# Design review: a minibinder for a Fur family regulator

The target was a ferric uptake regulator of the Fur family, from Chloroflexota.

Target sequence: MSSNLKQRLNRRGIRPTIQRIKVLEYLFHSQTHPTVDEIFTDLSQEIPTISKATIYNTLHRFIDAGIVRKIPSDTDAQHYEIVIKDHGHFKCLACGKIFDFAIDYDHLEVDGLEGFIIEKKDVCYSGICPGCQLNSLQN

Starting binder sequence: MITPEDLLQELRNNSDNFTEEAKEYAEEVVEPLLKDIGLSENDPRFDELMRIMSKLSDKIDKNPEGVSKEQMEELAKDLKEFLKQ

In silico complex, binder last:
Amino acid sequence: MSSNLKQRLNRRGIRPTIQRIKVLEYLFHSQTHPTVDEIFTDLSQEIPTISKATIYNTLHRFIDAGIVRKIPSDTDAQHYEIVIKDHGHFKCLACGKIFDFAIDYDHLEVDGLEGFIIEKKDVCYSGICPGCQLNSLQN
Amino acid sequence: MITPEDLLQELRNNSDNFTEEAKEYAEEVVEPLLKDIGLSENDPRFDELMRIMSKLSDKIDKNPEGVSKEQMEELAKDLKEFLKQ
């Protein structure tokens, strides 16, 4: 897990300090959408010298890099979440429309690339979308 | 809420990444500026403050030899402009 997080930060030009890795790891495993106070409370048990300013600065950098987003809310405290990683694309060969879908590129299993350095992963499917399948049946 | 103490702690936690001249400037100029700053996350200027503070992290990342006095002066300039509003 942490080696994947280091690579994720490096790809985005973010030096993977211990504190930055821990904030990202926390967000990755969170089943809630935490506030800074919640992140601070939990991480200060592991990293006593961490400050709320470090957490805010880290989240701001992650937001600028597209890794994290603020959840739109009218609550008193700001909540944060991991942005779903790069989307895949489905191209309909009948209508030409391109659909986005969520995919976790970090957990793709691929045979045959043992020992390769992979610098970019892209997933694209081609086929017939549901709307065009319906039109085909009507013909 | 971010307080002056939160901001001062951030500066001090990163001081090992400053040159000696930058440390002195930070203690004499930047720390007094930070003592006047406290913002809630809901303040419309909160993101601007975090952007200014994140520039320190950027300078650390780009300068393995240490953040210079001149770069600390840039931080002080941004904070003075922020406080002027």

Nothing was measured in the laboratory: all structures and effects on binding are computed predictions.

## The binder's N-terminus and the surface around target Y56

The M1W/N13T/M53Y mutant, modelled in complex with the target, was seemingly a weaker binder than the starting design, which remained the baseline. Binder M1 had made a backbone hydrogen bond to target K52, N13 had hydrogen-bonded to the backbone of target T49, and M53 had grazed target N57. The mutant could not be placed reliably, so its contacts offered no explanation.

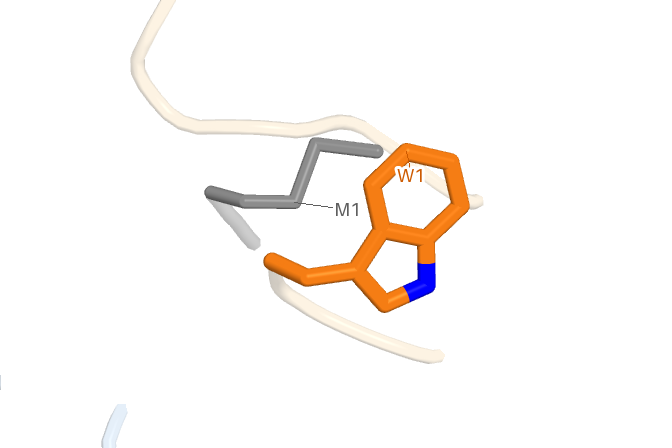
Close-up of M1W, with the old side chain gray and the new one orange; target residues, blue in close-ups, are here too distant to be drawn. Throughout, dashed lines are the polar contacts of just the one model drawn; the text counts only contacts that most of the models share.

Against the target, M1F/M50T/M53Y was predicted to perform worse than the baseline. Besides changing binder positions 1 and 53 again, it replaced M50 in helix 3, which had rested against target Y56 and H60. A short, branched threonine may not reach those rings, but the binding mode was uncertain and the other edits could equally have been responsible.

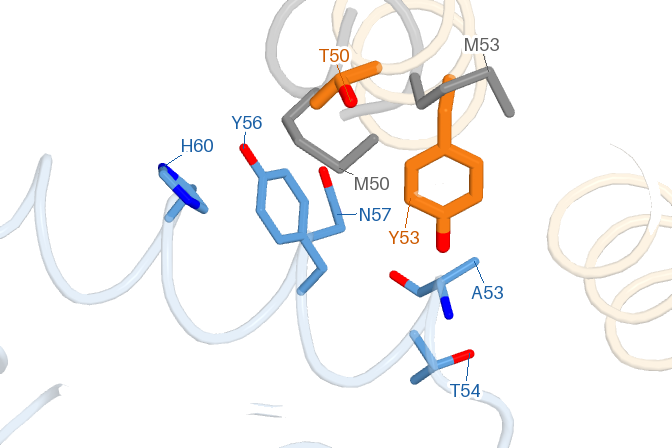
M53Y and M50T with target A53, T54, Y56, N57 and H60.

E41R/F46Y/D47S, within the binding region, was predicted to disfavor binding and was dropped. Binder loop residue E41 had hydrogen-bonded to target Y56, F46 had leaned on the same ring, and D47 had formed a salt bridge with target K70. No dependable complex emerged. Removing two acids and adding an arginine may have suited this basic surface poorly.

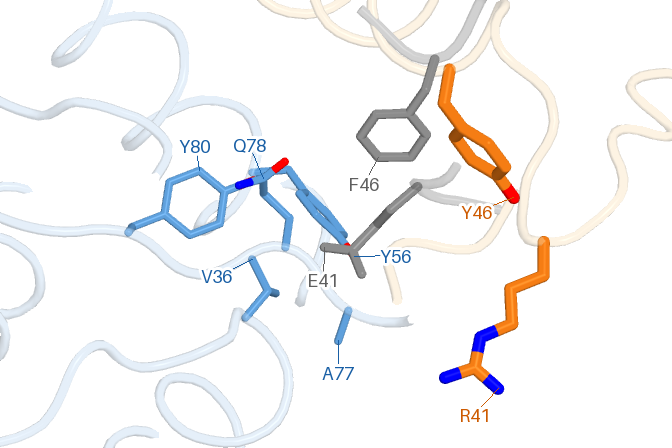
E41R and F46Y, with the mutant superimposed on the earlier design's pose, beside target V36, Y56, A77, Q78 and Y80.

## Binder helix 3 and the target's basic residues

For binding to the target, D61Y/K62D was predicted to be highly beneficial, and this mutant became the baseline. Binder D61 had formed salt bridges with target R15, R20 and R61, whereas Y61 lay against the target loop of R15, P16 and T17. Binder K62 had lacked a stable partner, but D62 packed against target R15 and paired with its charge. The edits plausibly cooperated, covering the loop with a ring while keeping an acid beside the arginine. Elsewhere, binder N13, E41 and M50 gained contacts with target T49, Y80 and N57, respectively, while binder N42 lost its hydrogen bond to the backbone of target D76.

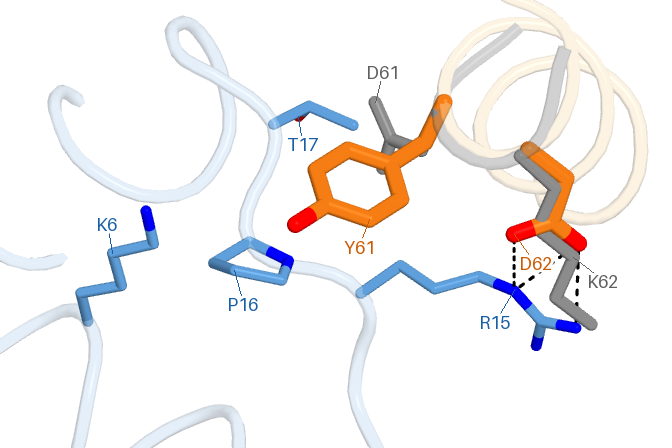
D61Y and K62D, with the old binder superimposed on the new pose, beside target K6, R15, P16 and T17.

Modelled with the target, D47Y/D62K appeared to be a far weaker binder and was set aside. In the baseline, binder D47 now hydrogen-bonded to target H60; Y47 instead lay against target H60 and K70 and hydrogen-bonded to the lysine. Restoring binder K62 removed the salt bridge to target R15, and binder D58 and Y61 lost packing against that loop. Binder S54 also lost its bond to target R20. Charge repulsion is a reasonable explanation, although Y47 may have contributed.

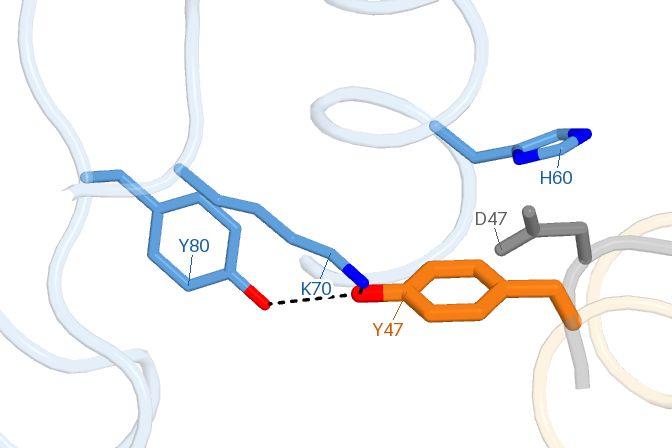
D47Y with target H60, K70 and Y80.

The Y61Q/D62G mutant performed far worse than the baseline in the prediction, with no trustworthy placement on the target. It removed both the ring covering target R15, P16 and T17 and the acid paired with R15. Glycine could also have loosened helix 3. Neither edit was kept.

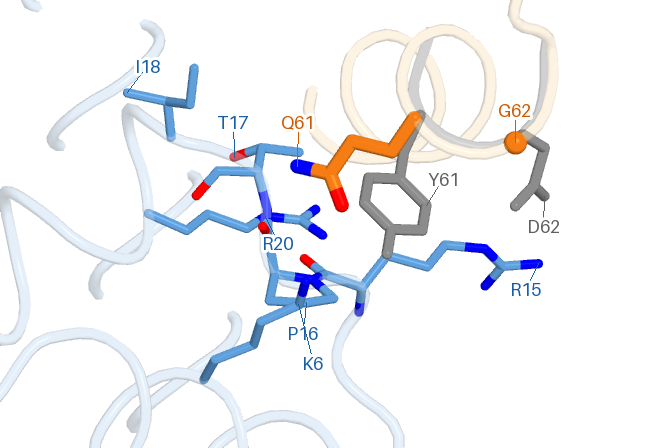
Y61Q and D62G, with the mutant overlaid on the earlier design's pose, beside target K6, R15, P16, T17, I18 and R20.

Introducing N13E/Y61D strongly disfavored predicted binding, so the baseline stood. Binder N13 had hydrogen-bonded to the backbone of target T49, and glutamate lacks its amide donor. Returning binder position 61 to aspartate took the ring away from the target's R15 loop. The complex was too uncertain to interpret, but keeping binder D62 evidently did not offset these changes.

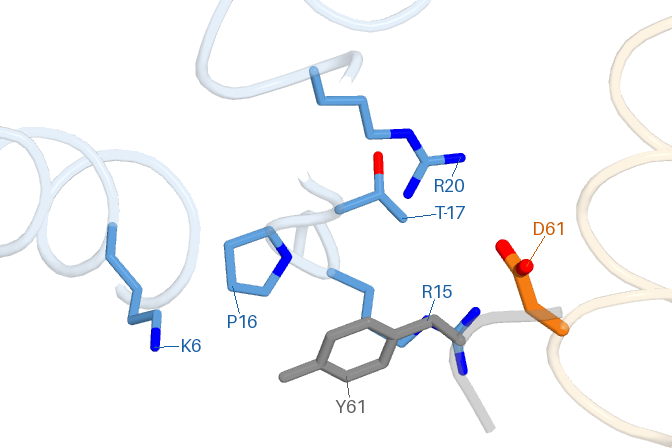
Y61D with target K6, R15, P16, T17 and R20.

For computed binding, S54F/Y61H was very detrimental and was rejected. Binder S54 had made a backbone hydrogen bond to target R20 and touched target N57; F54 lost that bond while spreading over target N57, H60 and R61. The smaller binder H61 retained target R15 but no longer covered P16 or T17. Binder D6 gained a salt bridge with target K52, while binder Q9, E10 and D58 lost packing. Extra bulk at position 54 may have shifted the binder just as its coverage of the loop shrank.

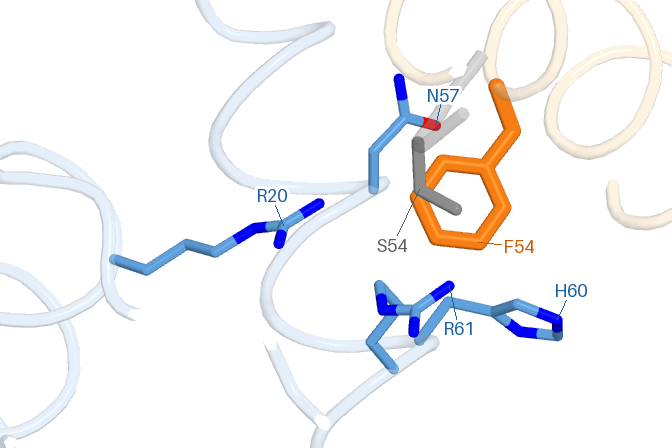
S54F with target R20, N57, H60 and R61.

## The target helix from K52 to R61 and the loop before it

The M1F/F46K mutant was seemingly a much weaker binder when modelled, and was not retained. In the baseline, binder M1 made a backbone hydrogen bond to target Y56, and binder F46 sat against target Y56 and H60. Putting a charge among these rings may have been costly, although no reliable arrangement was found to support that reading.

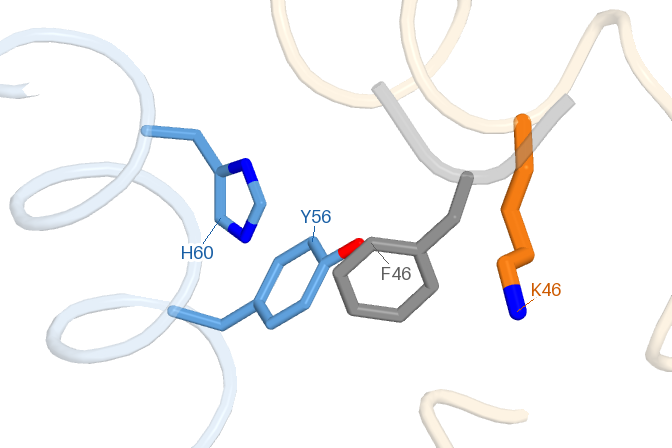
F46K with target Y56 and H60.

Against the target, D6S/L7R was predicted to fare far worse than the baseline, which was kept. In binder helix 1, D6 had rested on target K52, while L7 had only brushed target A53. The mutant's position was unresolved. Losing an acid and adding an arginine near a target lysine could be unfavorable, and losing leucine might also disturb the binder's own fold.

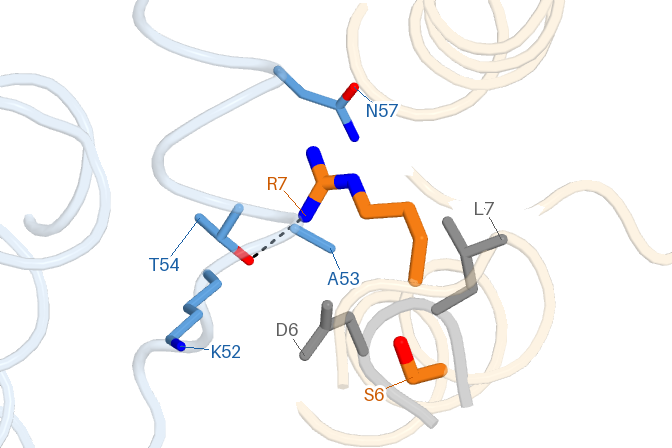
L7R and D6S with target K52, A53, T54 and N57.

N13F/D47N/S54N within the binding region favored predicted binding, and all three edits entered the baseline. Binder F13 exchanged the hydrogen bond to target T49's backbone for broader packing across target T49, I50 and S51, while binder Q9 lost contact with that serine. Binder N47 lay against target H60, where D47 had hydrogen-bonded. Binder N54 hydrogen-bonded to target R20 and the backbone of target N57, still packing against the latter. A ring on the loop and a short amide in the polar site both look suitable, but their contributions were not separated.

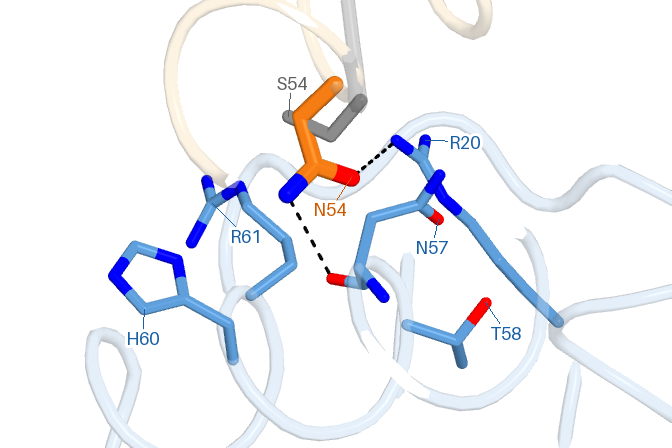
S54N with target R20, N57, T58, H60 and R61.

For binding, D6Y/R51S/N54W was computed to be severely detrimental and was discarded. Binder D6 had contacted target K52, and binder R51 had only skimmed target H60. The mutant gave no credible binding mode. Tryptophan was probably too large to reproduce the bonds from binder N54 to target R20 and N57, though the other edits may also have mattered.

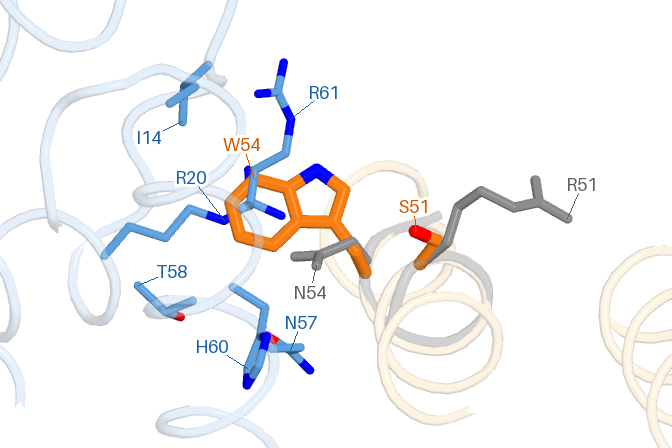
N54W and R51S with target I14, R20, N57, T58, H60 and R61.

In the modelled complex, M1K/E10I/E41Y seemed a far weaker binder, leaving the baseline unchanged. Binder E10 had hydrogen-bonded to target S51 and T54, while binder E41 and the M1 backbone had bonded to target Y56. Carboxylates are good partners for hydroxyl groups, and an isoleucine side chain cannot hydrogen-bond at all. Lost polar pairing is therefore a plausible cause, but the mutant's own contacts could not be determined.

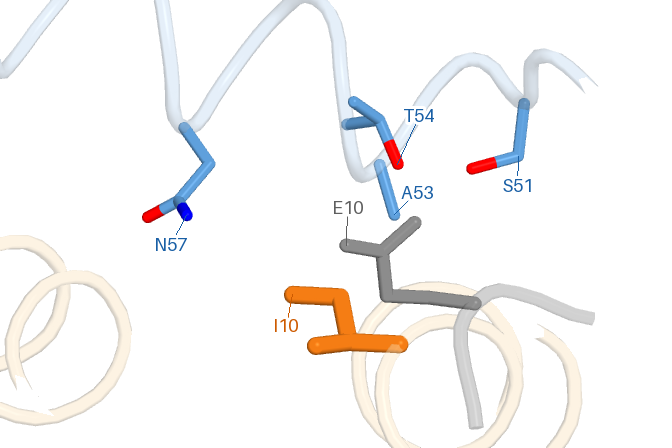
E10I with target S51, A53, T54 and N57.

## Around target R20 and the interface loops

Against the target, E27D/S57A was predicted to perform better than the baseline and replaced it. Binder position 27, in helix 2, had no lasting target contact with either acid. In helix 3, binder S57 had lightly touched target T17, R20 and N57, and A57 stayed in marginal contact with T17 and R20. These contacts did not explain the gain. Alanine's preference for helices might have steadied the binder.

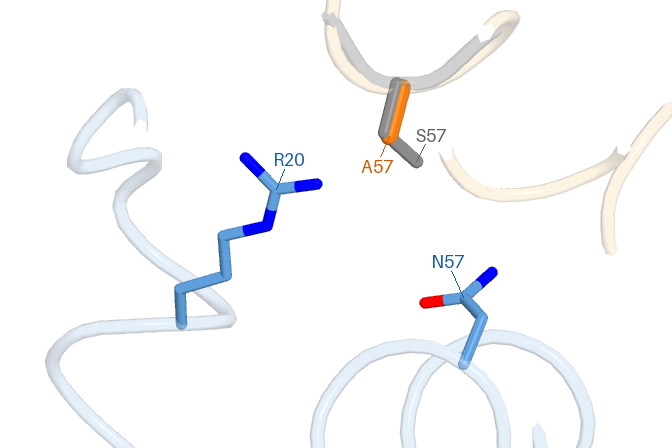
S57A with target R20 and N57.

N54Q/Y61S, on the binding face of helix 3, was predicted to disfavor binding sharply and was not adopted. Glutamine retained the amide but lengthened the side chain, perhaps spoiling its alignment with target R20 and N57. Serine was presumably too small to cover target R15, P16 and T17. Without a dependable complex, neither explanation could be checked.

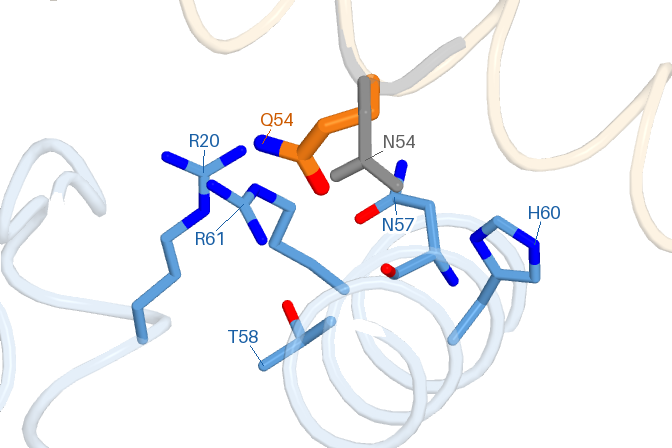
N54Q, with the mutant superimposed on the earlier design's pose, beside target R20, N57, T58, H60 and R61.

For predicted binding, N54S/D62E was detrimental, and the baseline held. Binder S54 kept a backbone hydrogen bond to target R20 and its packing against target N57, but lacked the bond to that asparagine's backbone. Binder E62 preserved the salt bridge to target R15, whereas binder D58 lost its own. Binder M53 also came away from target N57, although binder E41 gained a bond to target Y80. Even these conservative edits may have disturbed a network sensitive to side-chain length.

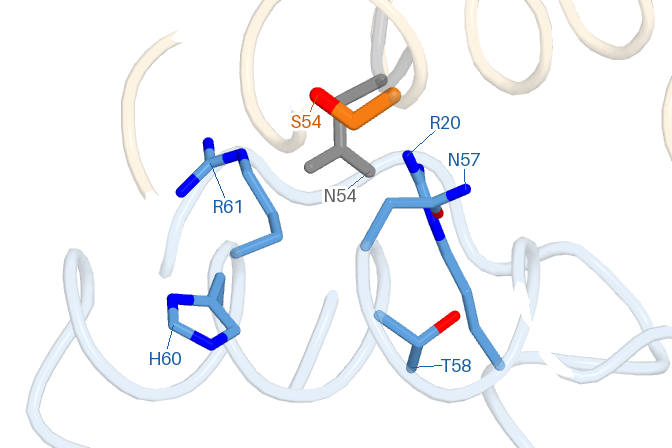
N54S with target R20, N57, T58, H60 and R61.

The F13W/Y61W mutant, modelled with the target, was seemingly a far weaker binder and was dropped. Binder W13 still lay on target T49 and I50 but lost S51, while binder W61 contacted target R15, P16 and T17 as tyrosine had. So small a change in contacts hardly explained the decline; one or both larger rings may have fitted less well.

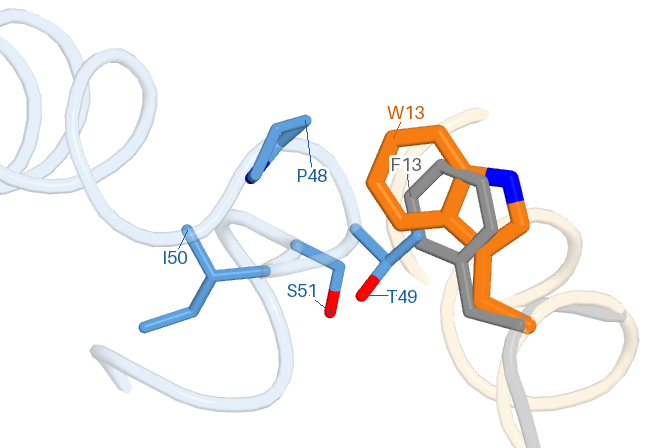
F13W with target P48, T49, I50 and S51.

## The interface as a whole

The best design carried N13F/E27D/D47N/S54N/S57A/D61Y/K62D. It was predicted to bind far better than the starting design, with a confidently modelled interface.

Final binder sequence: MITPEDLLQELRFNSDNFTEEAKEYADEVVEPLLKDIGLSENDPRFNELMRIMNKLADKIYDNPEGVSKEQMEELAKDLKEFLKQ

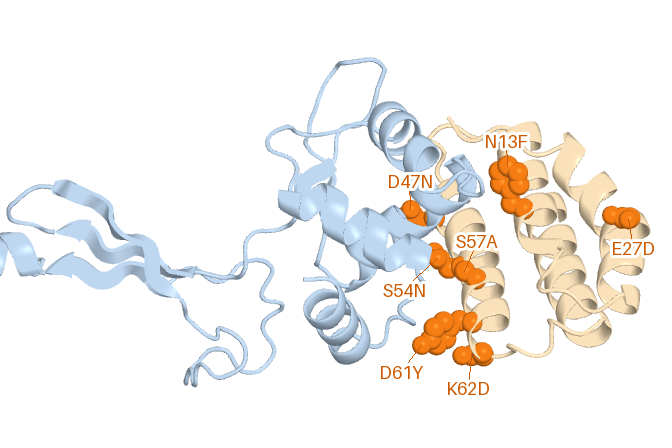
The whole final complex, with the target pale blue, the binder pale orange and side chains that differ from the start as orange spheres.

The predictions favored a binder with an aromatic ring on each of two target loops: F13 against target T49, I50 and S51, and Y61 against target R15, P16 and T17. They also favored short acids at binder positions 58 and 62 for target R15, and a compact amide, N54, between target R20 and N57. Binder N47 against target H60, together with A57 and D27, completed the preferred set. Edits always came in groups, so these preferences apply to combinations.

The rest of the modelled interface relied on inherited residues: binder E10 and E41 as acceptors for the hydroxyls of target S51, T54 and Y56, binder D6 beside target K52, and hydrophobic binder I2, F46 and M50 around target Y56. The predictions favored keeping these and avoiding combinations that put positive charge at binder positions 7, 41, 46 or 62, enlarged position 54 beyond asparagine, or replaced Y61, even with another aromatic residue.